# A nanobody against the helical face of a RelE/StbE toxin

A surface that mixes oily side chains with carboxylates poses two problems at once: a binder has to cover the first and keep the second supplied with polar partners or water. The target here is an addiction module toxin of the RelE/StbE family from Dielma fastidiosa, whose helices present such a surface. All structures and binding effects below are model predictions, not experimental findings.

Target sequence: MNYNLHYSPESFRDLEEIWSYIALELCNNEAADKMLDAIMNEIDKLIDFPNMGAALANIINIETNYRYIISDNYMIFYRIEQTDIYIDRILYTRRDYVHILFK

Starting nanobody: QVQLQESGGGLVQPGGSLRLSCAASGDVSRIFSVGWYRQSPGKQRELVATIKRLGSTHHVYSVKGRFTISRENAKNAWYLQMNSLKPEDTGVYYCHAFLLPFRESWGQGTQVTVSS

Computed backbone of the complex, before any changes:
């Protein structure tokens, strides 16, 4: 069974912000590329193991079908709908992601 | 802007091999990853394999061990080596790129037909 992977426009912007911060603010293109590579490789595993992430409802008091996986200091929030995997947001773990996801 | 052009498709017998090529032109320094997708008649386009800027690859289960994605940086070209082809591999194969800042770019597709 093959799952289809879909990045949201917001998740693309999240990836660009992560890359730009490391590459431009921290002046380290190599680390920026490595970080994005690691994040996207972790996301690719969802194609083979869609349920490998944890349910977000287990750690917050909001009913939701979001799941998440973690790569380094970033949480990757996603949903499974039949054979489609939607990557909704990719956020630094210390951010107020509840506000960002549910505003 | 980035333009992608596929080539290398064709008709091949079961068990045969093909090598698809994807050439990129334009603002190629923006490319972070390239993938091959395929679409069989009446089905949605599905991922086959990806390769990222640092060389990390992913191949979907149905093609592991048979298909290999690769890159030739000097030519801004990516390849999909397809071995041990099966009738179920028949479809239009598309080259896809993720860019920084994020946009997607798609080629026009190349037909692969695996039949006796």
């Amino acid at each position: 069974m093959n799952y289809n992977l879909h990045y949201s426009p917001e998740s693309f912007r999240d990836l660009e912000e992560i890359w730009s911060y490391i590459a431009l603010e921290l002046c380290n293109n190599e680390a920026a590329d490595k970080m994005l590579d690691a994040i996207m490789n972790e996301i690719d595993k969802l194609i083979d193991f869609p349920n490998m992430g944890a349910a977000l409802a287990n750690i917050i008091n909001i009913e939701t079908n979001y799941r998440y996986i973690i790569s380094d200091n970033y949480m990757i929030f996603y949903r499974i709908e039949q054979t489609d995997i939607y990557i909704d947001r990719i956020l630094y773990t210390r951010r107020d992601y509840v506000h960002i996801l549910f505003k | 802007q980035v333009q992608l052009q596929e080539s290398g498709g064709g008709l091949v017998q079961p068990g045969g091999s093909l090598r698809l090529s994807c050439a990129a032109s334009g603002d190629v320094s923006r490319i972070f990853s390239v993938g091959w997708y395929r679409q069989s008649p009446g089905k949605q386009r599905e991922l086959v394999a990806t390769i990222k800027r640092l060389g990390s690859t992913h191949h979907v289960y149905s093609v592991k061990g048979r298909f290999t994605i690769s890159r030739e940086n000097a030519k801004n070209a990516w390849y999909l080596q397809m071995n041990s082809l099966k009738p179920e591999d028949t479809g239009v194969y598309y080259c896809h790129a993720f860019l920084l800042p994020f946009r997607e770019s798609w080629g026009q597709g190349t037909q692969v037909t695996v039949s006796s």

Numbering runs sequentially along each chain, without an antibody scheme. Each round mutates the best design so far and is compared with it.

## CDR2 and CDR3 on the target helices

Round 1, p.Thr50His/p.Lys52Ser in CDR2, scores below the starting design. The binder's Lys52 lies against target Met40, hydrogen-bonds to Asn41 and forms a salt bridge with Asp44. Serine trades all this for a hydrogen bond to target Asp37, while the new histidine only grazes the surface. Lost reach at position 52 is a plausible cause, though the mutations are not separated.

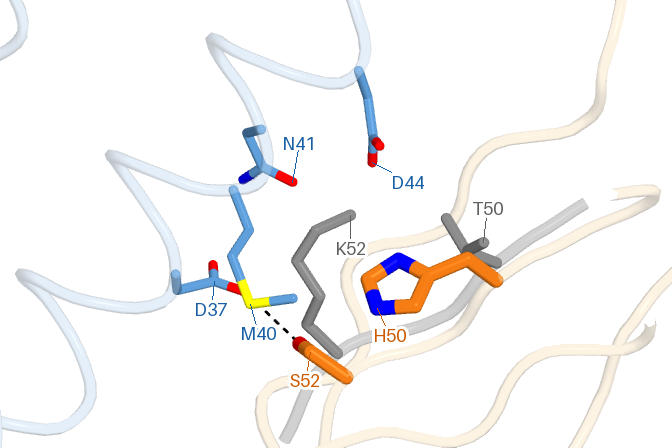
The binder's p.Thr50His/p.Lys52Ser beside target Asp37, Met40, Asn41 and Asp44, with old side chains gray, new ones orange and target residues blue. The close-ups each come from a single predicted structure, whose polar contacts are dashed; the text follows the consensus of the predictions, so the two can differ.

In round 2, p.Ser56Thr/p.Pro101Leu is predicted to diminish binding sharply. In CDR2, threonine keeps serine's hydrogen bond to target Asp37 but merely rests against Asn41, formerly also a bonding partner. In CDR3, leucine hardly reaches target Glu16, where proline sat, and the binder's Leu100 leaves target Leu36. Proline's ring may help shape this loop, but either mutation could be responsible.

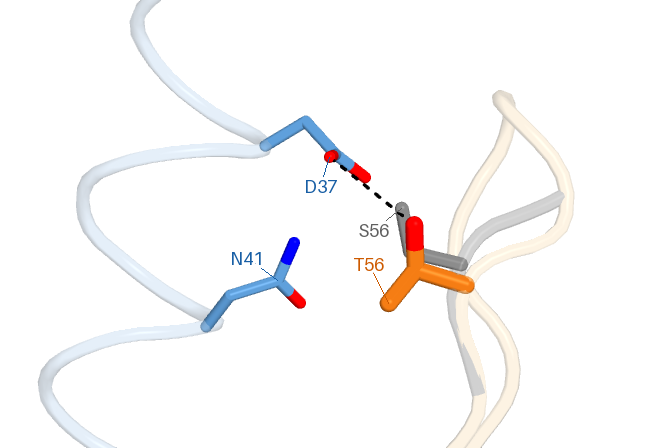
p.Ser56Thr with target Asp37 and Asn41.

With p.Phe102Arg in round 3, the modelled interaction gets much weaker. The CDR3 phenylalanine lies against target Phe12 and Glu16, whereas arginine contacts Arg13 instead. Giving up an aromatic contact and placing like charges together probably explains the loss.

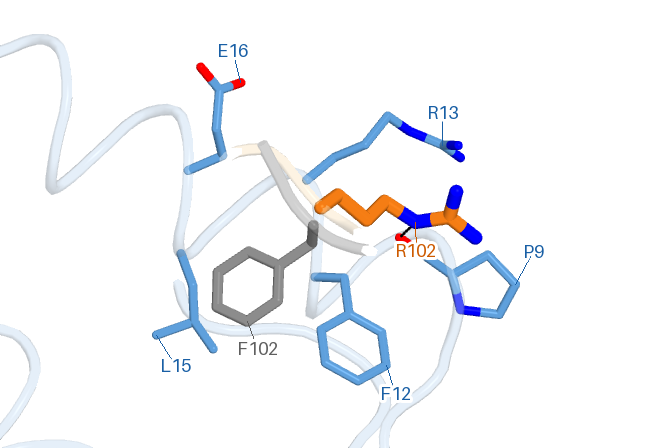
p.Phe102Arg with target Phe12, Arg13, Leu15 and Glu16.

## CDR1 and its neighbouring loops

Round 4 introduces p.Phe32Thr/p.Ser33Thr in CDR1 and scores far below the starting design. The binder's Phe32 spans target Asp33, Leu36, Asp37 and Met40, but the small threonine reaches only Leu36. Binder position 33 just brushes target Met40 with either side chain, which makes the missing ring the likelier cause.

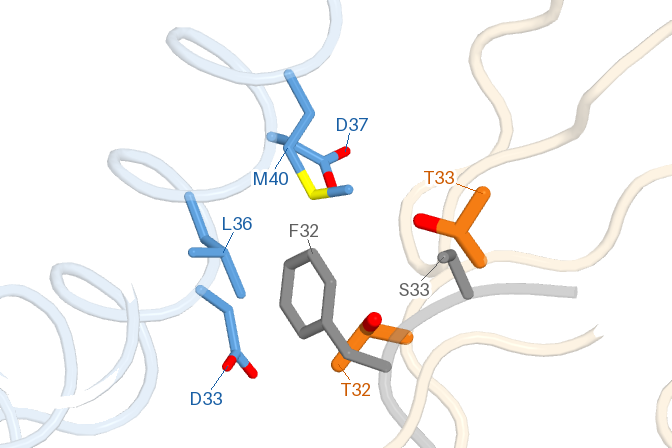
p.Phe32Thr/p.Ser33Thr with target Asp33, Leu36, Asp37 and Met40.

For round 5, p.His58Tyr/p.Pro101Arg leaves predicted binding about level. In CDR2, tyrosine keeps histidine's contact with target Asp44, extends to Lys45 and hydrogen-bonds to Asp48. In CDR3, arginine replaces proline's packing on target Glu16 with a backbone hydrogen bond, and the binder's Leu100 again leaves target Leu36. Gains and losses may be cancelling.

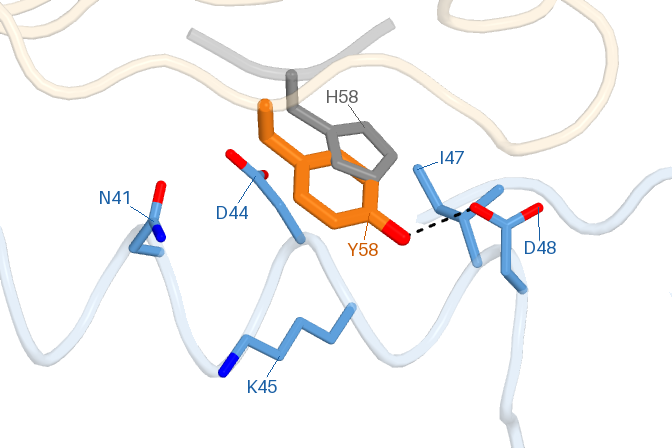
p.His58Tyr with target Asp44, Lys45 and Asp48.

Round 6, p.Leu100Trp in CDR3, is predicted to diminish binding. Tryptophan keeps leucine's contacts with target Glu16, Trp19 and Leu36 and adds Leu15. However, the binder's Lys52 and Ser56 lose their hydrogen bonds to target Asn41, and its Phe32 leaves target Asp33. The bulky indole may shift the whole binder, at a cost that new contacts elsewhere do not repay.

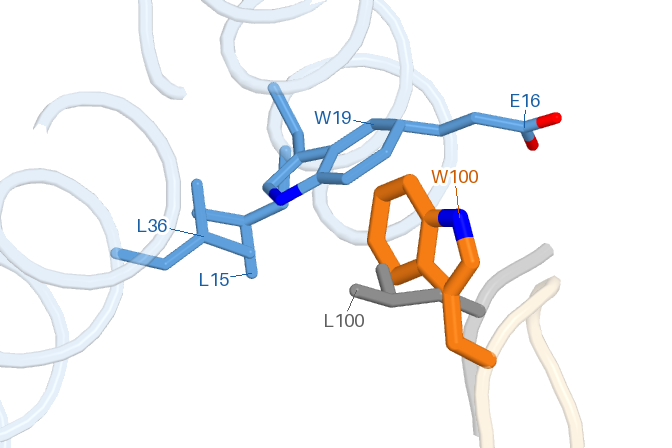
p.Leu100Trp with target Leu15, Glu16, Trp19 and Leu36.

Round 7 tests p.Ser33Thr alone, and it scores about the same as the starting design. Both side chains only skim target Met40, so the extra methyl group seems to matter little. This points to p.Phe32Thr as the source of the loss in round 4.

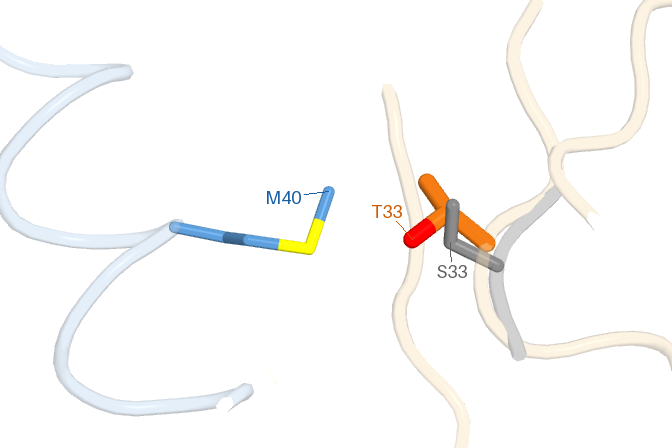
p.Ser33Thr with target Met40.

The mutation in round 8 is p.Phe32Met, and the modelled interaction gets weaker. Methionine retains only target Leu36, giving up Asp33, Asp37 and Met40. Hydrophobicity alone appears insufficient: a flexible chain does not cover this stretch of helix as a flat ring does.

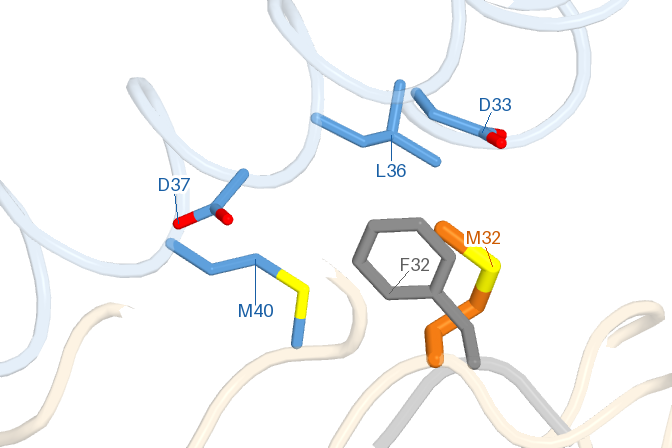
p.Phe32Met with target Asp33, Leu36, Asp37 and Met40.

In round 9, p.Phe32Tyr/p.Pro101Val scores far below the starting design. Tyrosine preserves the ring's packing and adds hydrogen bonding to the target backbone at Asp33 and Asp37. Valine scarcely meets target Glu16, and the binder's Leu100 loses target Leu36, as with every replacement of Pro101. That pattern casts suspicion on the valine, although a cost for burying tyrosine's hydroxyl cannot be excluded.

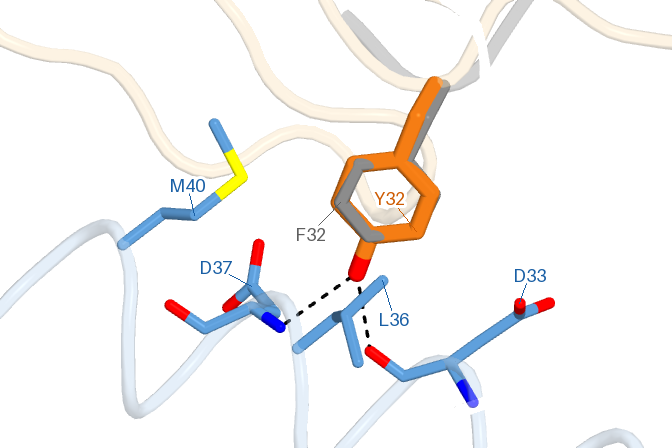
p.Phe32Tyr with target Asp33, Leu36, Asp37 and Met40.

## CDR2 near target Asp44 and Asp48

Round 10, p.His58Arg, is predicted to diminish binding greatly. Where histidine only rests on target Asp44, arginine also bonds to that residue's backbone, lies against Lys45 and forms a salt bridge with Asp48. These contacts look favorable and do not explain the result. The positive charge of target Lys45 may work against the arginine.

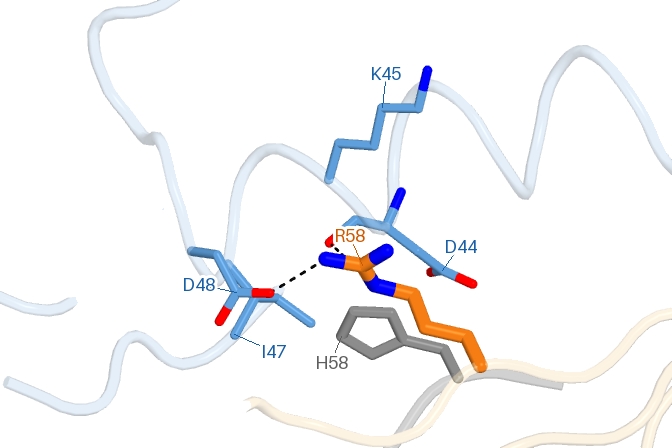
p.His58Arg with target Asp44, Lys45 and Asp48.

Round 11 makes p.His58Tyr alone, which scores above the starting design and is carried forward. Tyrosine extends histidine's contact from target Asp44 to Lys45 and hydrogen-bonds to Asp48. The binder's framework Tyr61 also engages target Asp48, though its Ser56 loses the bond to target Asn41. A long, neutral ring with a polar tip seems suited to these mixed charges. By comparison, p.Pro101Arg probably offset this gain in round 5.

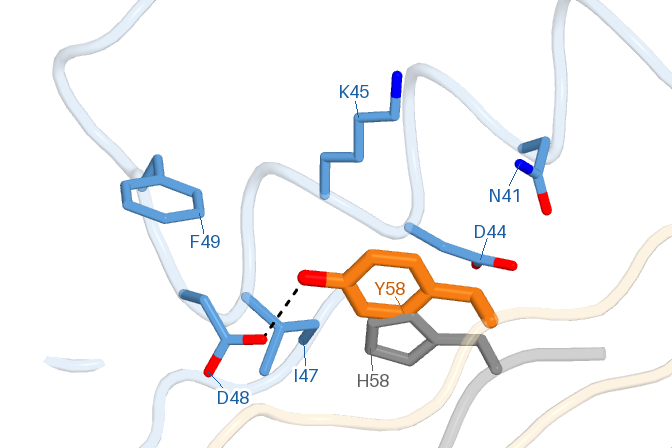
p.His58Tyr with target Asp44, Lys45, Asp48 and Phe49.

With p.Ser56Lys in round 12, the modelled interaction is essentially unchanged from the best design so far. Serine's hydrogen bond to target Asp37 gives way to lysine lying along Asp37, Ala38 and Asn41, without a salt bridge. The backbone of binder Arg53 and Leu54 now bonds to target Asp37, perhaps compensating. Ser56 stays.

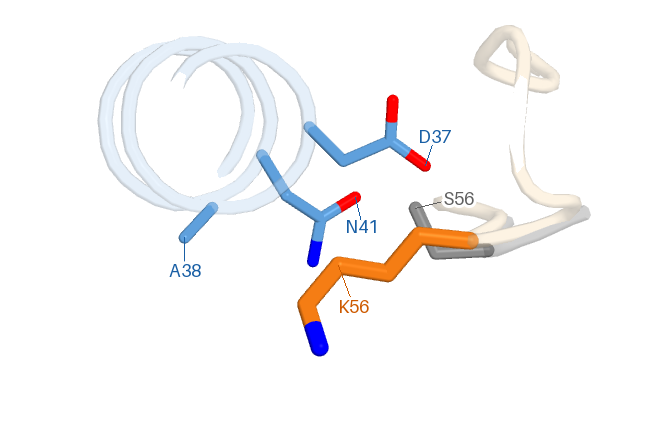
p.Ser56Lys with target Asp37, Ala38 and Asn41.

## CDR2 and CDR3 around target Met40

Round 13, p.Lys52Val, scores far below the best design so far. The variant cannot be placed on the target reliably, so its contacts are unknown. Short, nonpolar valine presumably cannot replace lysine's packing along target Asp37, Met40 and Asn41, or its salt bridge to Asp44.

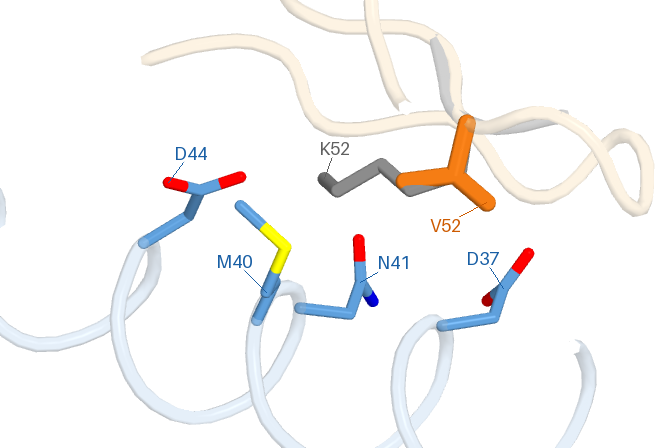
p.Lys52Val, overlaid on the earlier design's pose, with target Asp37, Met40, Asn41 and Asp44.

In round 14, p.Tyr58Asn/p.Phe98Met makes the modelled interaction much weaker. Asparagine keeps target Asp44 but loses Lys45 and Asp48, and the binder's Tyr61 no longer packs against target Asp48. In CDR3, methionine meets the same target residues as phenylalanine: Tyr7, Phe12 and Met40. The contacts implicate the shorter side chain at position 58, though neither mutation is isolated.

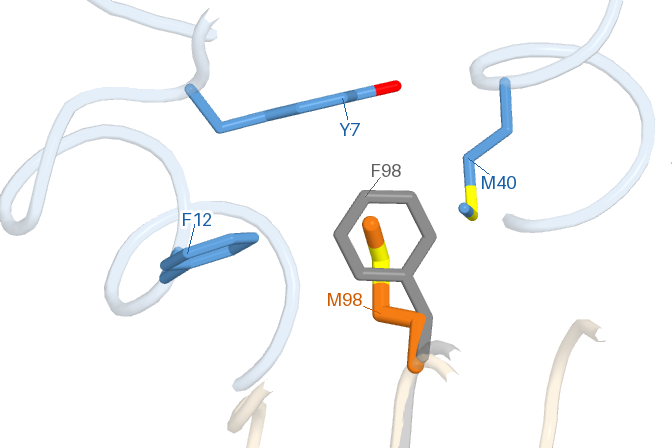
p.Phe98Met with target Tyr7, Phe12 and Met40.

Round 15, p.Lys52Tyr/p.Phe98Leu, is predicted to boost binding and becomes the best design so far. Tyrosine lies along target Asp37, Met40, Asn41 and Asp44, replacing lysine's salt bridge and Asn41 bond with hydrogen bonds to Asp44 and the Met40 backbone. The backbone of binder Thr57 picks up target Asn41. Leucine keeps target Phe12 and Met40 while releasing Tyr7. Broad ring packing with a polar anchor may drive the gain, but the credit belongs to the pair.

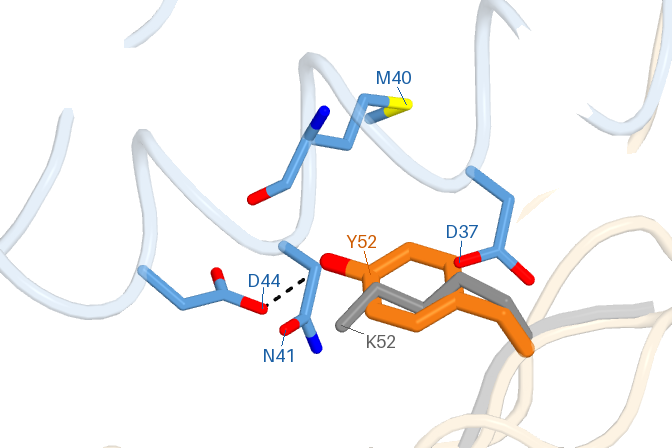
p.Lys52Tyr with target Asp37, Met40, Asn41 and Asp44.

Round 16, p.Tyr52Arg, scores below the best design so far, so tyrosine stays. Arginine keeps the bond to the target's Met40 backbone, bonds to Asn41 and restores a salt bridge to Asp44. Yet it loses tyrosine's packing on those last two residues, and the binder's Thr57 and Phe102 lose target Asn41 and Met40, respectively. Coverage of the helix appears to matter more here than charge pairing.

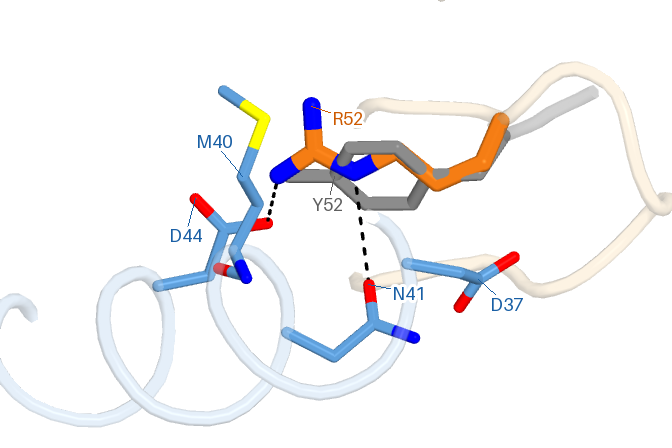
p.Tyr52Arg with target Asp37, Met40, Asn41 and Asp44.

## The whole interface

The overall best design comes from round 15 and carries p.Lys52Tyr/p.His58Tyr/p.Phe98Leu. It scores far above the starting design, and its interface is predicted with confidence.

Final nanobody: QVQLQESGGGLVQPGGSLRLSCAASGDVSRIFSVGWYRQSPGKQRELVATIYRLGSTYHVYSVKGRFTISRENAKNAWYLQMNSLKPEDTGVYYCHALLLPFRESWGQGTQVTVSS

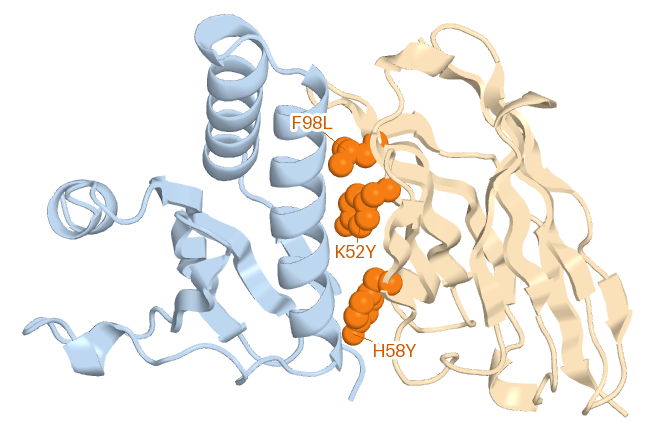
The final complex, with the target pale blue, the binder pale orange and the side chains of p.Lys52Tyr/p.His58Tyr/p.Phe98Leu as orange spheres.

The predictions favor hydrophobic cover for target Phe12, Trp19, Leu36 and Met40. The binder supplies it with phenylalanine at positions 32 and 102 and leucine at 98 and 100, while Pro101 probably holds CDR3 in shape. Along the polar stretch from target Asp37 to Asp48, they favor tyrosine at binder positions 52 and 58, where a ring can lie on the helix and a hydroxyl can reach a carboxylate. Binder Arg53 pairs with target Asp33 in both the starting and final designs, but is never varied. Binder positions 33 and 56 tolerate threonine and lysine, respectively, without a predicted gain.

The predictions disfavor losing the ring at binder position 32, short side chains at 52 or 58, tryptophan at 100 and, less certainly, replacing Pro101. Despite the site's many acidic residues, arginine at binder position 52, 58 or 102 is predicted to diminish binding, even where it forms a salt bridge.